# An antibody interface on the C-terminal helix of a ribonuclease P protein

The binder covered a surface formed by the target's C-terminal helix, a second helix and a short stretch of strand, where hydrophobic side chains lay among charged ones. The target was the ribonuclease P protein component of a Flavobacteriaceae bacterium, and the binder was an antibody Fv.

Target sequence: MLTEKTTFMKPLKKNSKRVFILKKNSSFNKLFSTGKSFHSGDIVLKSFVNDNELNMIRFGFAVVKNPHFNAVKKNRIKRLLKEAVIKKIDFINESFSSGDYIIAFRGSPATDSEYIFKNVFSVLKKVVLSK

Starting design: VH: EVQLQESGPSLVKPSQTLSLTCSVTGDSITRRVSSWIRKFPGNKLEYMGYIFGARYTYYHPSLKSRISITRDTSKNQHYLQLSSVTTEDTATYYCANSPPEYWGEGTLVTVSA VL: DIVLTQSPATLSVTPGDSVSLSCRASQSLDKYLHWYQQKSHESPRLLIKYATESMSGIPSRFSGSGSGTDFTLSINSVETEDFGMYFCQQSDSEPLTFGGGTKLEIK

Structure prediction before any mutation:
């Protein structure tokens, strides 16, 4: 029971009430392999709904392994994915079930922000339409 | 059980605004996407649009300048308004939940002088 | 706009026959294709969602298959209550679109 440290949950956006960052760890990789899958272009969303605990929504961000990425390009893509989700945070807070979500990018490091925003918004709608 | 029922006029004159109400029982409209679909003479279906939450809407691009979908959660109703109608808007109008799993009975609206 | 082409337009069969209805998309939908049945004087009924997932209460003789651009609705041993219109609908890309339909009628 007390072997786990209590950690402060970092909100995805300042003053967000129930939307938090999902830290990348071994559970993250397990969720990616087993979660319910949603696709739009080069964007993949994996979800694991868990209504039994804490009433929290957690979002993680990943770039699919690709030799054309370096640390700078990877961080740029992750930042764009996060920004896309933040732009829709009220939609997510109002419409998503509690649980863990991972948005992953599987495209070119040169992909522009408009493409990423469009496809993140599309995949978020697909989650809601699937309810 | 979930039930949806359309209500509104069956006859509308050209250039007027068509207004329809969808009344929902057996489930809260806050839990699902609220949609409008119409069926033209000749069995062609058109997904007109939907509302999700208080303000998240999708409208078919051909209708975007003329369509409004809104809702009132206290009455468990959602609404369609289609302005500047022509005879080409004559169709059977359905309200539905998402994915359209539950459909209303449909209401025939004729646009005629 | 994604065009869904359903074929055949009309399929005449005898009860007991097994049939396949085709829906072809103008671009890949992944799994985002749904099948509806509409009988005369009734509202559409969702049969299959996401290409292959049967809705609760739908007879087991109905099944969906396919992905990408080619999708099939199969009806094993058609019953008299199955006659009517069948539509496919995609939810991959806006605008959301329906196919033109296949009429299943008695021979």
């Amino acid at each position: 029971m007390l072997t786990e440290k209590t950690t402060f949950m970092k909100p995805l956006k300042k003053n967000s009430k129930r939307v938090f960052i999902l830290k990348k760890n071994s559970s993250f990789n397990k969720l990616f392999s087993t979660g319910k899958s949603f696709h739009s272009g080069d964007i993949v969303l994996k979800s694991f709904v868990n209504d039994n605990e804490l009433n929290m929504i957690r979002f993680g961000f990943a770039v699919v392994k690709n030799p054309h990425f370096n640390a700078v390009k990877k961080n740029r893509i992750k930042r764009l994915l996060k920004e896309a989700v933040i732009k829709k945070i009220d939609f997510i807070n109002e419409s998503f079930s509690s649980g863990d979500y991972i948005i992953a990018f599987r495209g070119s490091p040169a992909t522009d922000s408009e493409y990423i925003f469009k496809n993140v918004f599309s995949v978020l709608k697909k989650v809601v339409l699937s309810k | 059980e979930v039930q949806l029922q359309e209500s509104g006029p069956s006859l509308v004159k050209p250039s007027q605004t068509l207004s329809l109400t969808c009344s929902v029982t057996g489930d809260s409209i806050t839990r699902r996407v609220s949609s409008w679909i119409r069926k033209f003479p000749g069995n062609k279906l058109e997904y007109m649009g939907y509302i999700f939450g208080a303000r998240y809407t999708y409208y078919h691009p051909s209708l975007k300048s003329r369509i409004s979908i809104t809702r009132d959660t206290s009455k468990n109703q959602h609404y369609l308004q289609l302005s500047s109608v022509t005879t080409e808007d004559t169709a059977t109008y359905y309200c539905a939940n998402s994915p359209p799993e539950y459909w209303g009975e449909g209401t025939l609206v004729t646009v005629s002088a | 706009d994604i065009v869904l082409t359903q074929s055949p337009a009309t399929l005449s069969v005898t009860p007991g026959d097994s049939v396949s209805l085709s829906c072809r998309a103008s671009q890949s939908l992944d799994k985002y294709l749904h099948w509806y049945q509409q009988k005369s004087h009734e509202s559409p009924r969702l049969l299959i969602k996401y290409a292959t997932e049967s809705m609760s209460g739908i007879p087991s003789r109905f099944s969906g298959s396919g992905s990408g651009t080619d999708f099939t609705l199969s009806i094993n041993s058609v019953e008299t209550e199955d006659f009517g219109m069948y539509f496919c609908q995609q939810s991959d890309s806006e605008p959301l679109t329906f196919g033109g339909g296949t009429k299943l009628e008695i021979k």

All structures and effects on binding were predicted by computer, and none was measured. Numbering is sequential along each chain; binder residues are marked VH or VL, and unmarked residues belong to the target.

At the outset, VH covered F91, V128 and L129 and reached E94 and S95. VL met the strand at S37 and H39 and formed salt bridges with K125 and K126. Each design was made from the best design so far.

## The helical face and the neighbouring strand

For VH R32A/S98E, the predicted outcome was a large loss of affinity. VH R32 had only grazed K131, whereas VH S98 had rested against L129. The variant could not be placed reliably on the target. Putting a carboxylate beside a leucine may have been costly, although the two mutations were not separated.

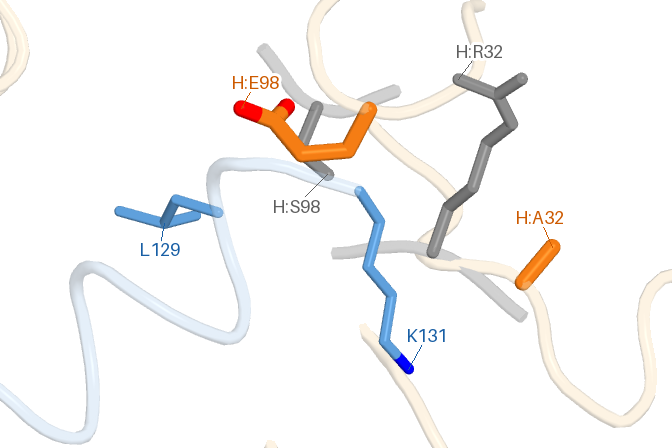
VH S98E and R32A near L129 and K131, with old side chains in gray, new ones in orange and target residues in blue. Each close-up shows one of several predicted models, with close polar atoms joined by dashes; the discussion ignores those that don't recur across predictions.

Modelling placed VL Y50R/D92Q far below the best design so far, with no dependable binding geometry. VL Y50 had brushed S130, and VL D92 had held K126 through a salt bridge and a backbone hydrogen bond. Removing an acid while adding an arginine probably suited this lysine-rich helix poorly.

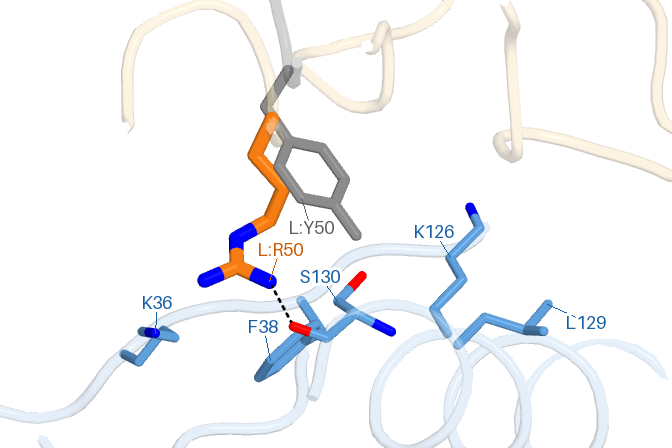
VL Y50R with K36, F38, K126, L129 and S130.

Under VH V33T/VL Y32R, predicted affinity fell steeply, and the binder's position became uncertain. Threonine brought a hydroxyl to where VH V33 had packed against V128 and L129. Arginine brought positive charge to where VL Y32 had lain against K126 and hydrogen-bonded to the H39 backbone. Either mismatch could have been responsible.

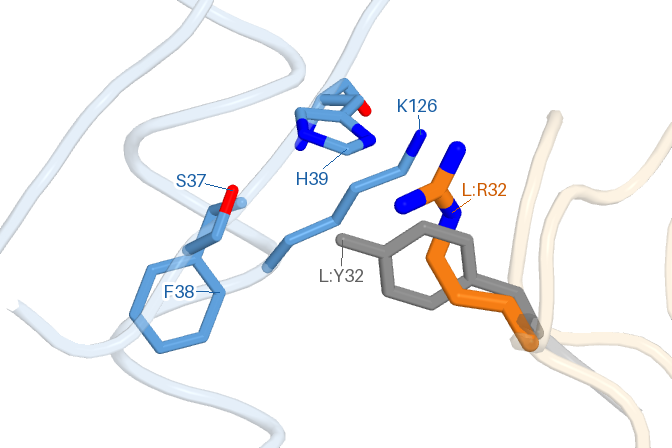
VL Y32R, laid onto the earlier design's pose, with S37, F38, H39 and K126.

When VH F52L/VL D92E was modelled, the complex was strongly destabilized and had no trustworthy arrangement. Both mutations preserved chemical class, but leucine lacked the ring that had contacted F91, S95 and V128, and glutamate lengthened the acid paired with K126. Shape or reach therefore seemed to matter at one or both sites.

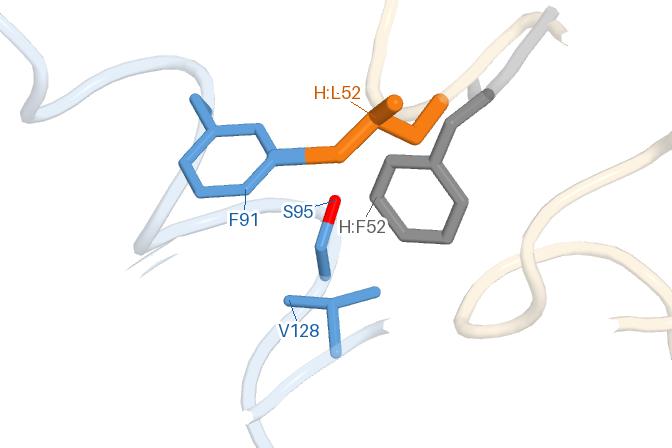
VH F52L with F91, S95 and V128.

## Charged contacts and the aromatic residues around them

The prediction for VL E94P was essentially unchanged affinity, and the mutation was not retained. Proline gave up the salt bridge to K125 and made no lasting contact. Elsewhere, VH F52 exchanged F91 for K131, and VH Y56 gained a hydrogen bond to the target's E94. The salt bridge was apparently dispensable, or these shifts compensated for it.

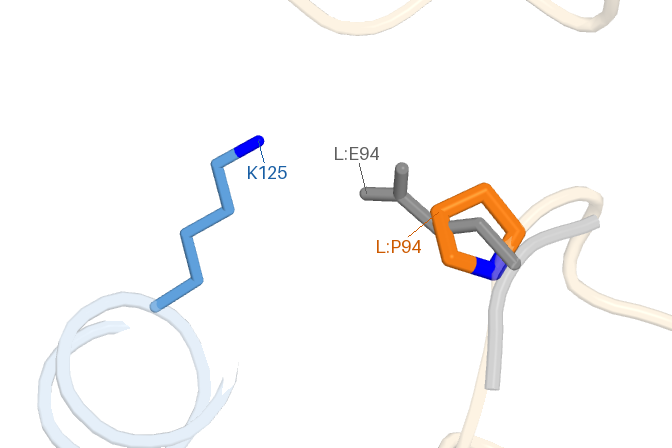
VL E94P beside K125.

VH F52L/R55G was computed to lie well below the best design so far, and no clear complex emerged. It shrank the side chain facing F91, S95 and V128 and removed the arginine paired with the target's E94. Leucine at VH 52 had now accompanied two large losses, although never as the sole mutation.

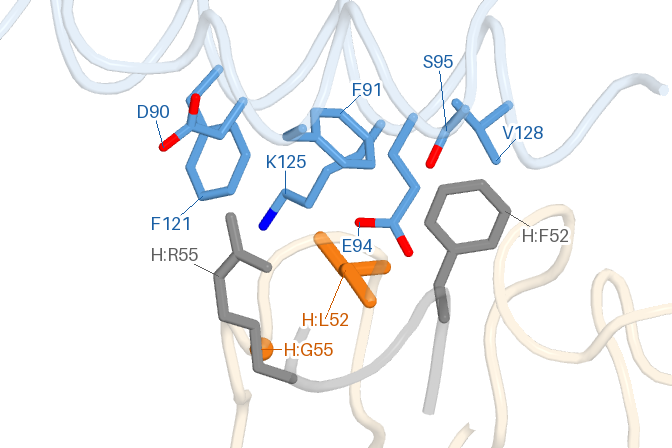
VH F52L and R55G with D90, F91, E94, S95, F121, K125 and V128.

With VH Y50F/VL Y32M, expected affinity dropped sharply, and the new contacts could not be assigned. Phenylalanine preserved the ring that had met L129, whereas methionine removed both the ring and the hydroxyl from the position between H39 and K126. The VL mutation was the greater chemical change and thus the likelier cause.

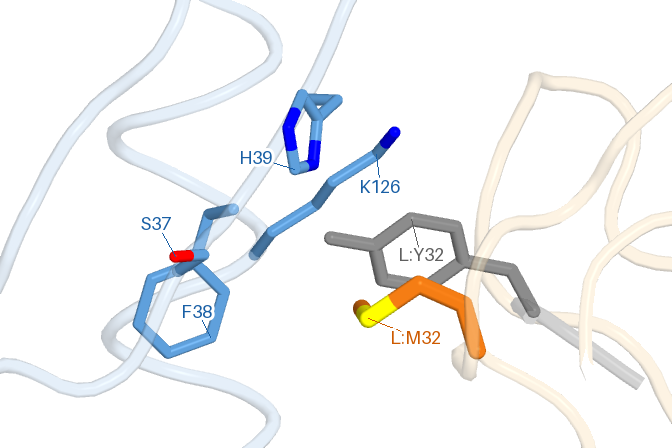
VL Y32M with S37, F38, H39 and K126.

Introducing VH Y56R/VL D30E greatly destabilized the modelled complex and left its geometry unresolved. VH Y56 had packed against F91 and hydrogen-bonded to its backbone, while VL D30 had bonded to H39. A flexible cation may have been a poor substitute for the ring, or the longer acid may have overshot the histidine.

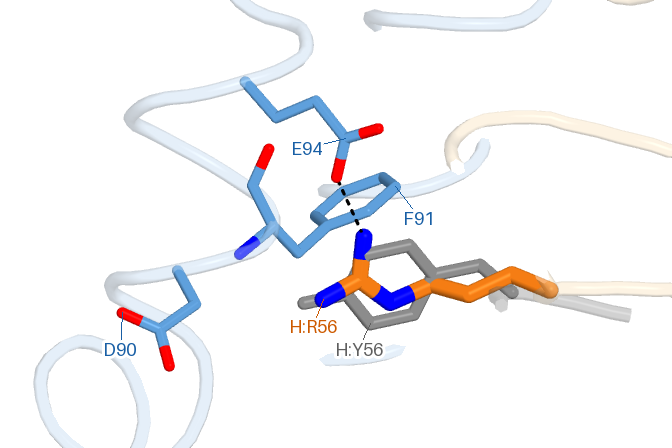
VH Y56R with the target's D90, F91 and E94.

A large loss of affinity was predicted for VL Y50N/D92Y, which found no convincing placement. Asparagine shortened a side chain at the margin of S130, and tyrosine put a bulky neutral ring in place of the acid facing K126. The result was consistent with a need for that salt bridge, without isolating it.

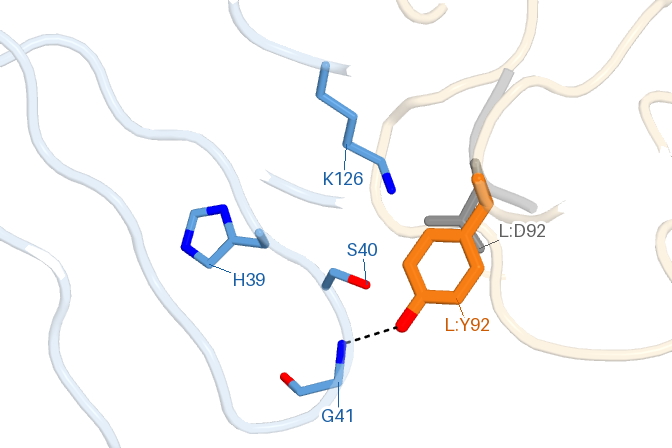
VL D92Y with H39, S40, G41 and K126.

The calculation put VL Y32W far beneath the best design so far, without a reliable orientation. Here the loss belonged to a single mutation. Aromatic character was evidently insufficient: the larger indole probably could not reproduce tyrosine's fit against K126 together with its hydrogen bond to the H39 backbone.

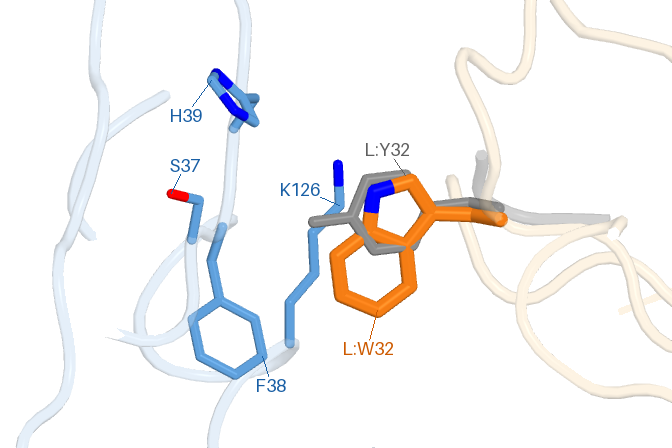
VL Y32W with S37, F38, H39 and K126.

## The C-terminus and the hydrophobic patch

Under VH R31G, predicted affinity rose, and this became the best design so far. Both residues only skimmed K131, so the contacts did not explain the gain. Glycine may have relieved repulsion near the lysine or given the first VH loop more freedom.

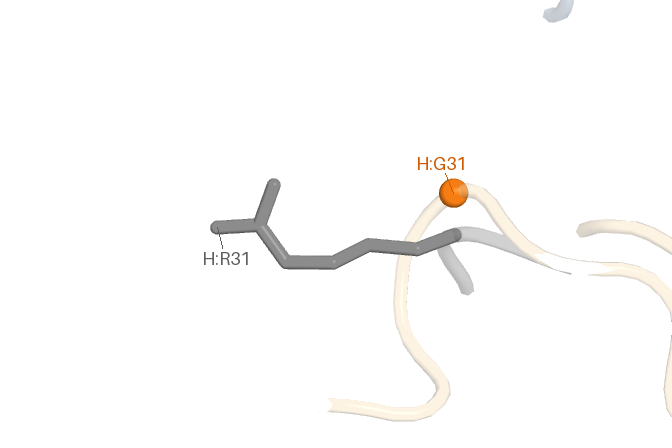
VH R31G, with no target residue close enough to be drawn.

When VH F52M/VL L96F was added, the modelled complex was stabilized, and both mutations were carried forward. In the preceding design, VH F52 had contacted S95 and V128; methionine reached F91, K125, V128 and L129. VL F96 packed against L129, where leucine had made no persistent contact. VH A54 gained a backbone hydrogen bond to the target's E94, while VH R55 lost its salt bridge and VH Y50 left L129. The flexible thioether and the larger ring plausibly enclosed the hydrophobic patch better, although their separate shares were unknown.

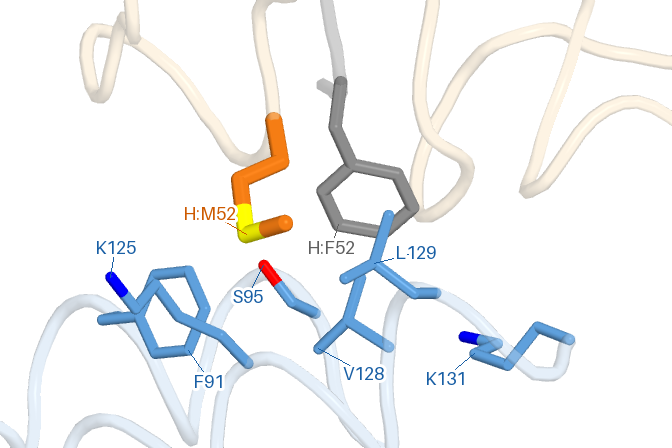
VH F52M with F91, S95, K125, V128, L129 and K131.

For VH V33W/P99L, the predicted outcome was a loss of affinity. Tryptophan kept valine's contacts with V128 and L129 and added K125. Leucine packed against L129, whereas proline had only grazed L129 and S130. The added contacts did not account for the loss, which may have reflected crowding or a less rigid third VH loop.

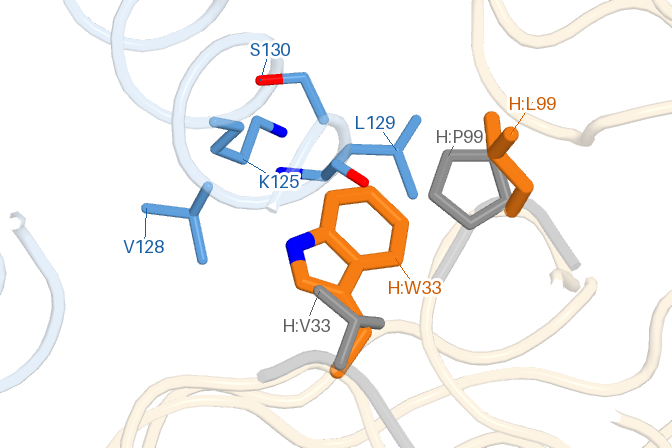
VH V33W and P99L with K125, V128, L129 and S130.

## The strand histidine and the helix lysines

Modelling placed VL D30Y/S93K above the best design so far, and both mutations were kept. VL D30 had by then only packed against H39, whereas tyrosine both packed against it and hydrogen-bonded to it. Neither serine nor lysine at VL 93 held a steady contact. The pairing of tyrosine with histidine was the more visible explanation, but it was not tested alone.

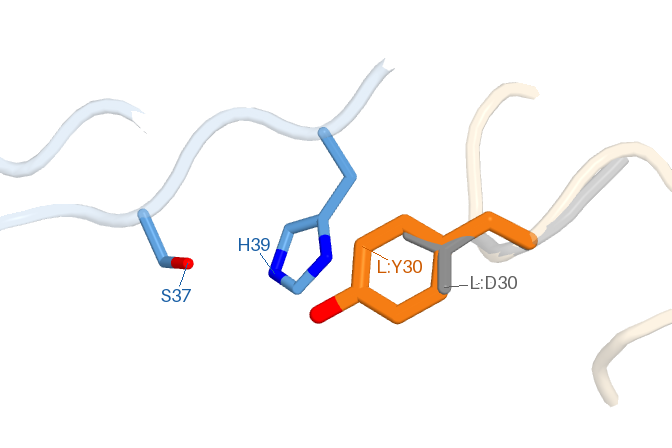
VL D30Y with S37 and H39.

With VL Y32K, computed affinity moved downward. Lysine kept neither the hydrogen bond to the H39 backbone nor the packing against K126, whose charge may have repelled it. Contacts also shifted across the interface: VH Y56 moved from K125 to F91, VH T30 met the target's E94 and VH Y50 regained L129, while VH A54 and VH S98 lost their hydrogen bonds.

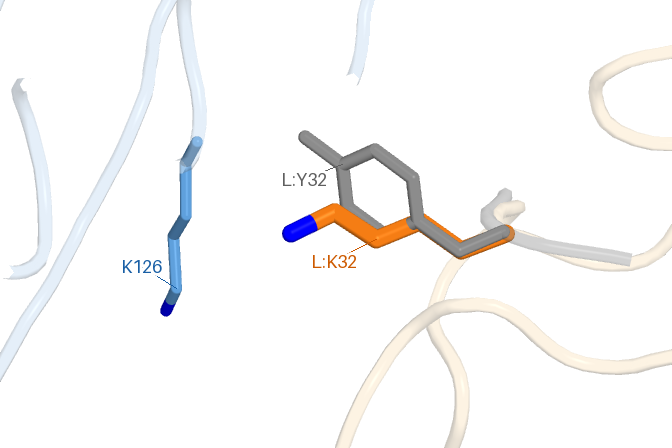
VL Y32K near K126, with the old binder laid onto the new pose.

When VH Y56S/VL D92V was modelled, the complex was severely destabilized. VH Y56 had by this stage lain against F121 and K125, and serine held neither. Valine barely reached K126, losing both the salt bridge and the backbone hydrogen bond, and VH S98 no longer packed against L129. Both mutations removed interactions, so both may have contributed.

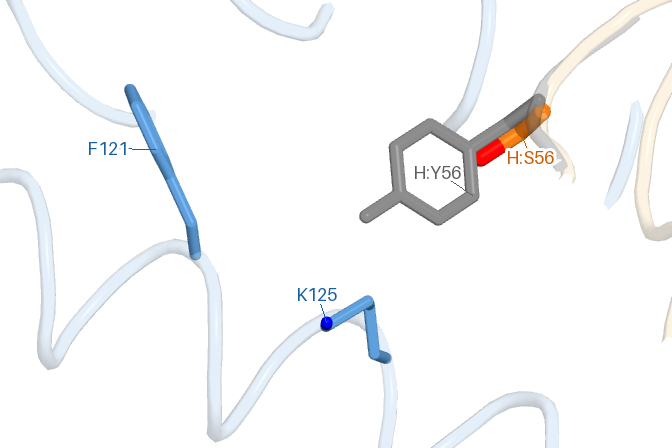
VH Y56S with F121 and K125.

## The interface as a whole

The best design overall combined VH R31G/F52M with VL D30Y/S93K/L96F. It was predicted to bind far better than the starting design, and its interface was modelled with confidence.

Final design: VH: EVQLQESGPSLVKPSQTLSLTCSVTGDSITGRVSSWIRKFPGNKLEYMGYIMGARYTYYHPSLKSRISITRDTSKNQHYLQLSSVTTEDTATYYCANSPPEYWGEGTLVTVSA VL: DIVLTQSPATLSVTPGDSVSLSCRASQSLYKYLHWYQQKSHESPRLLIKYATESMSGIPSRFSGSGSGTDFTLSINSVETEDFGMYFCQQSDKEPFTFGGGTKLEIK

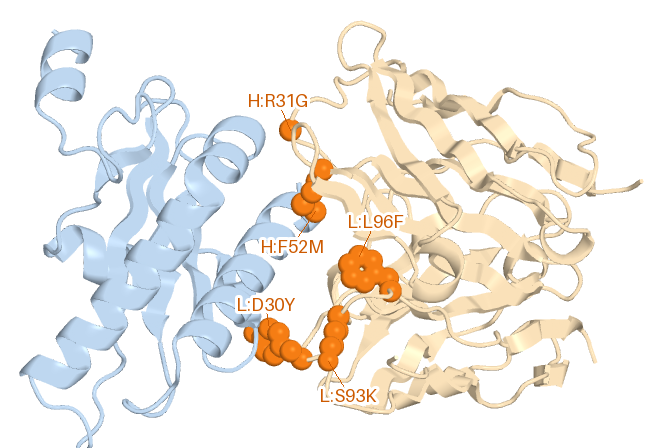
The whole final complex, with the target in pale blue, the binder in pale orange and side chains that differ from the start as orange spheres.

The predictions favoured close nonpolar packing around V128 and L129, supplied by valine at VH 33, methionine at VH 52 and phenylalanine at VL 96. Small residues bordered this patch: VH S98 hydrogen-bonded to the L129 backbone, and VH G31 made a backbone hydrogen bond with K131 in the final model. Tyrosine at VH 56 covered F121 and K125. Around H39 and K126, the preferred set was tyrosine at VL 30 and VL 32 with aspartate at VL 92. The evidence was firmest for VL Y32, since both single substitutions there lowered predicted affinity, whereas the acid at VL 94 could be lost with little effect.

The predictions argued against replacing VL Y32 and, less directly because the mutations came in pairs, against altering VL D92 or VH Y56, putting leucine at VH 52, or bringing charge or excess bulk against V128 and L129.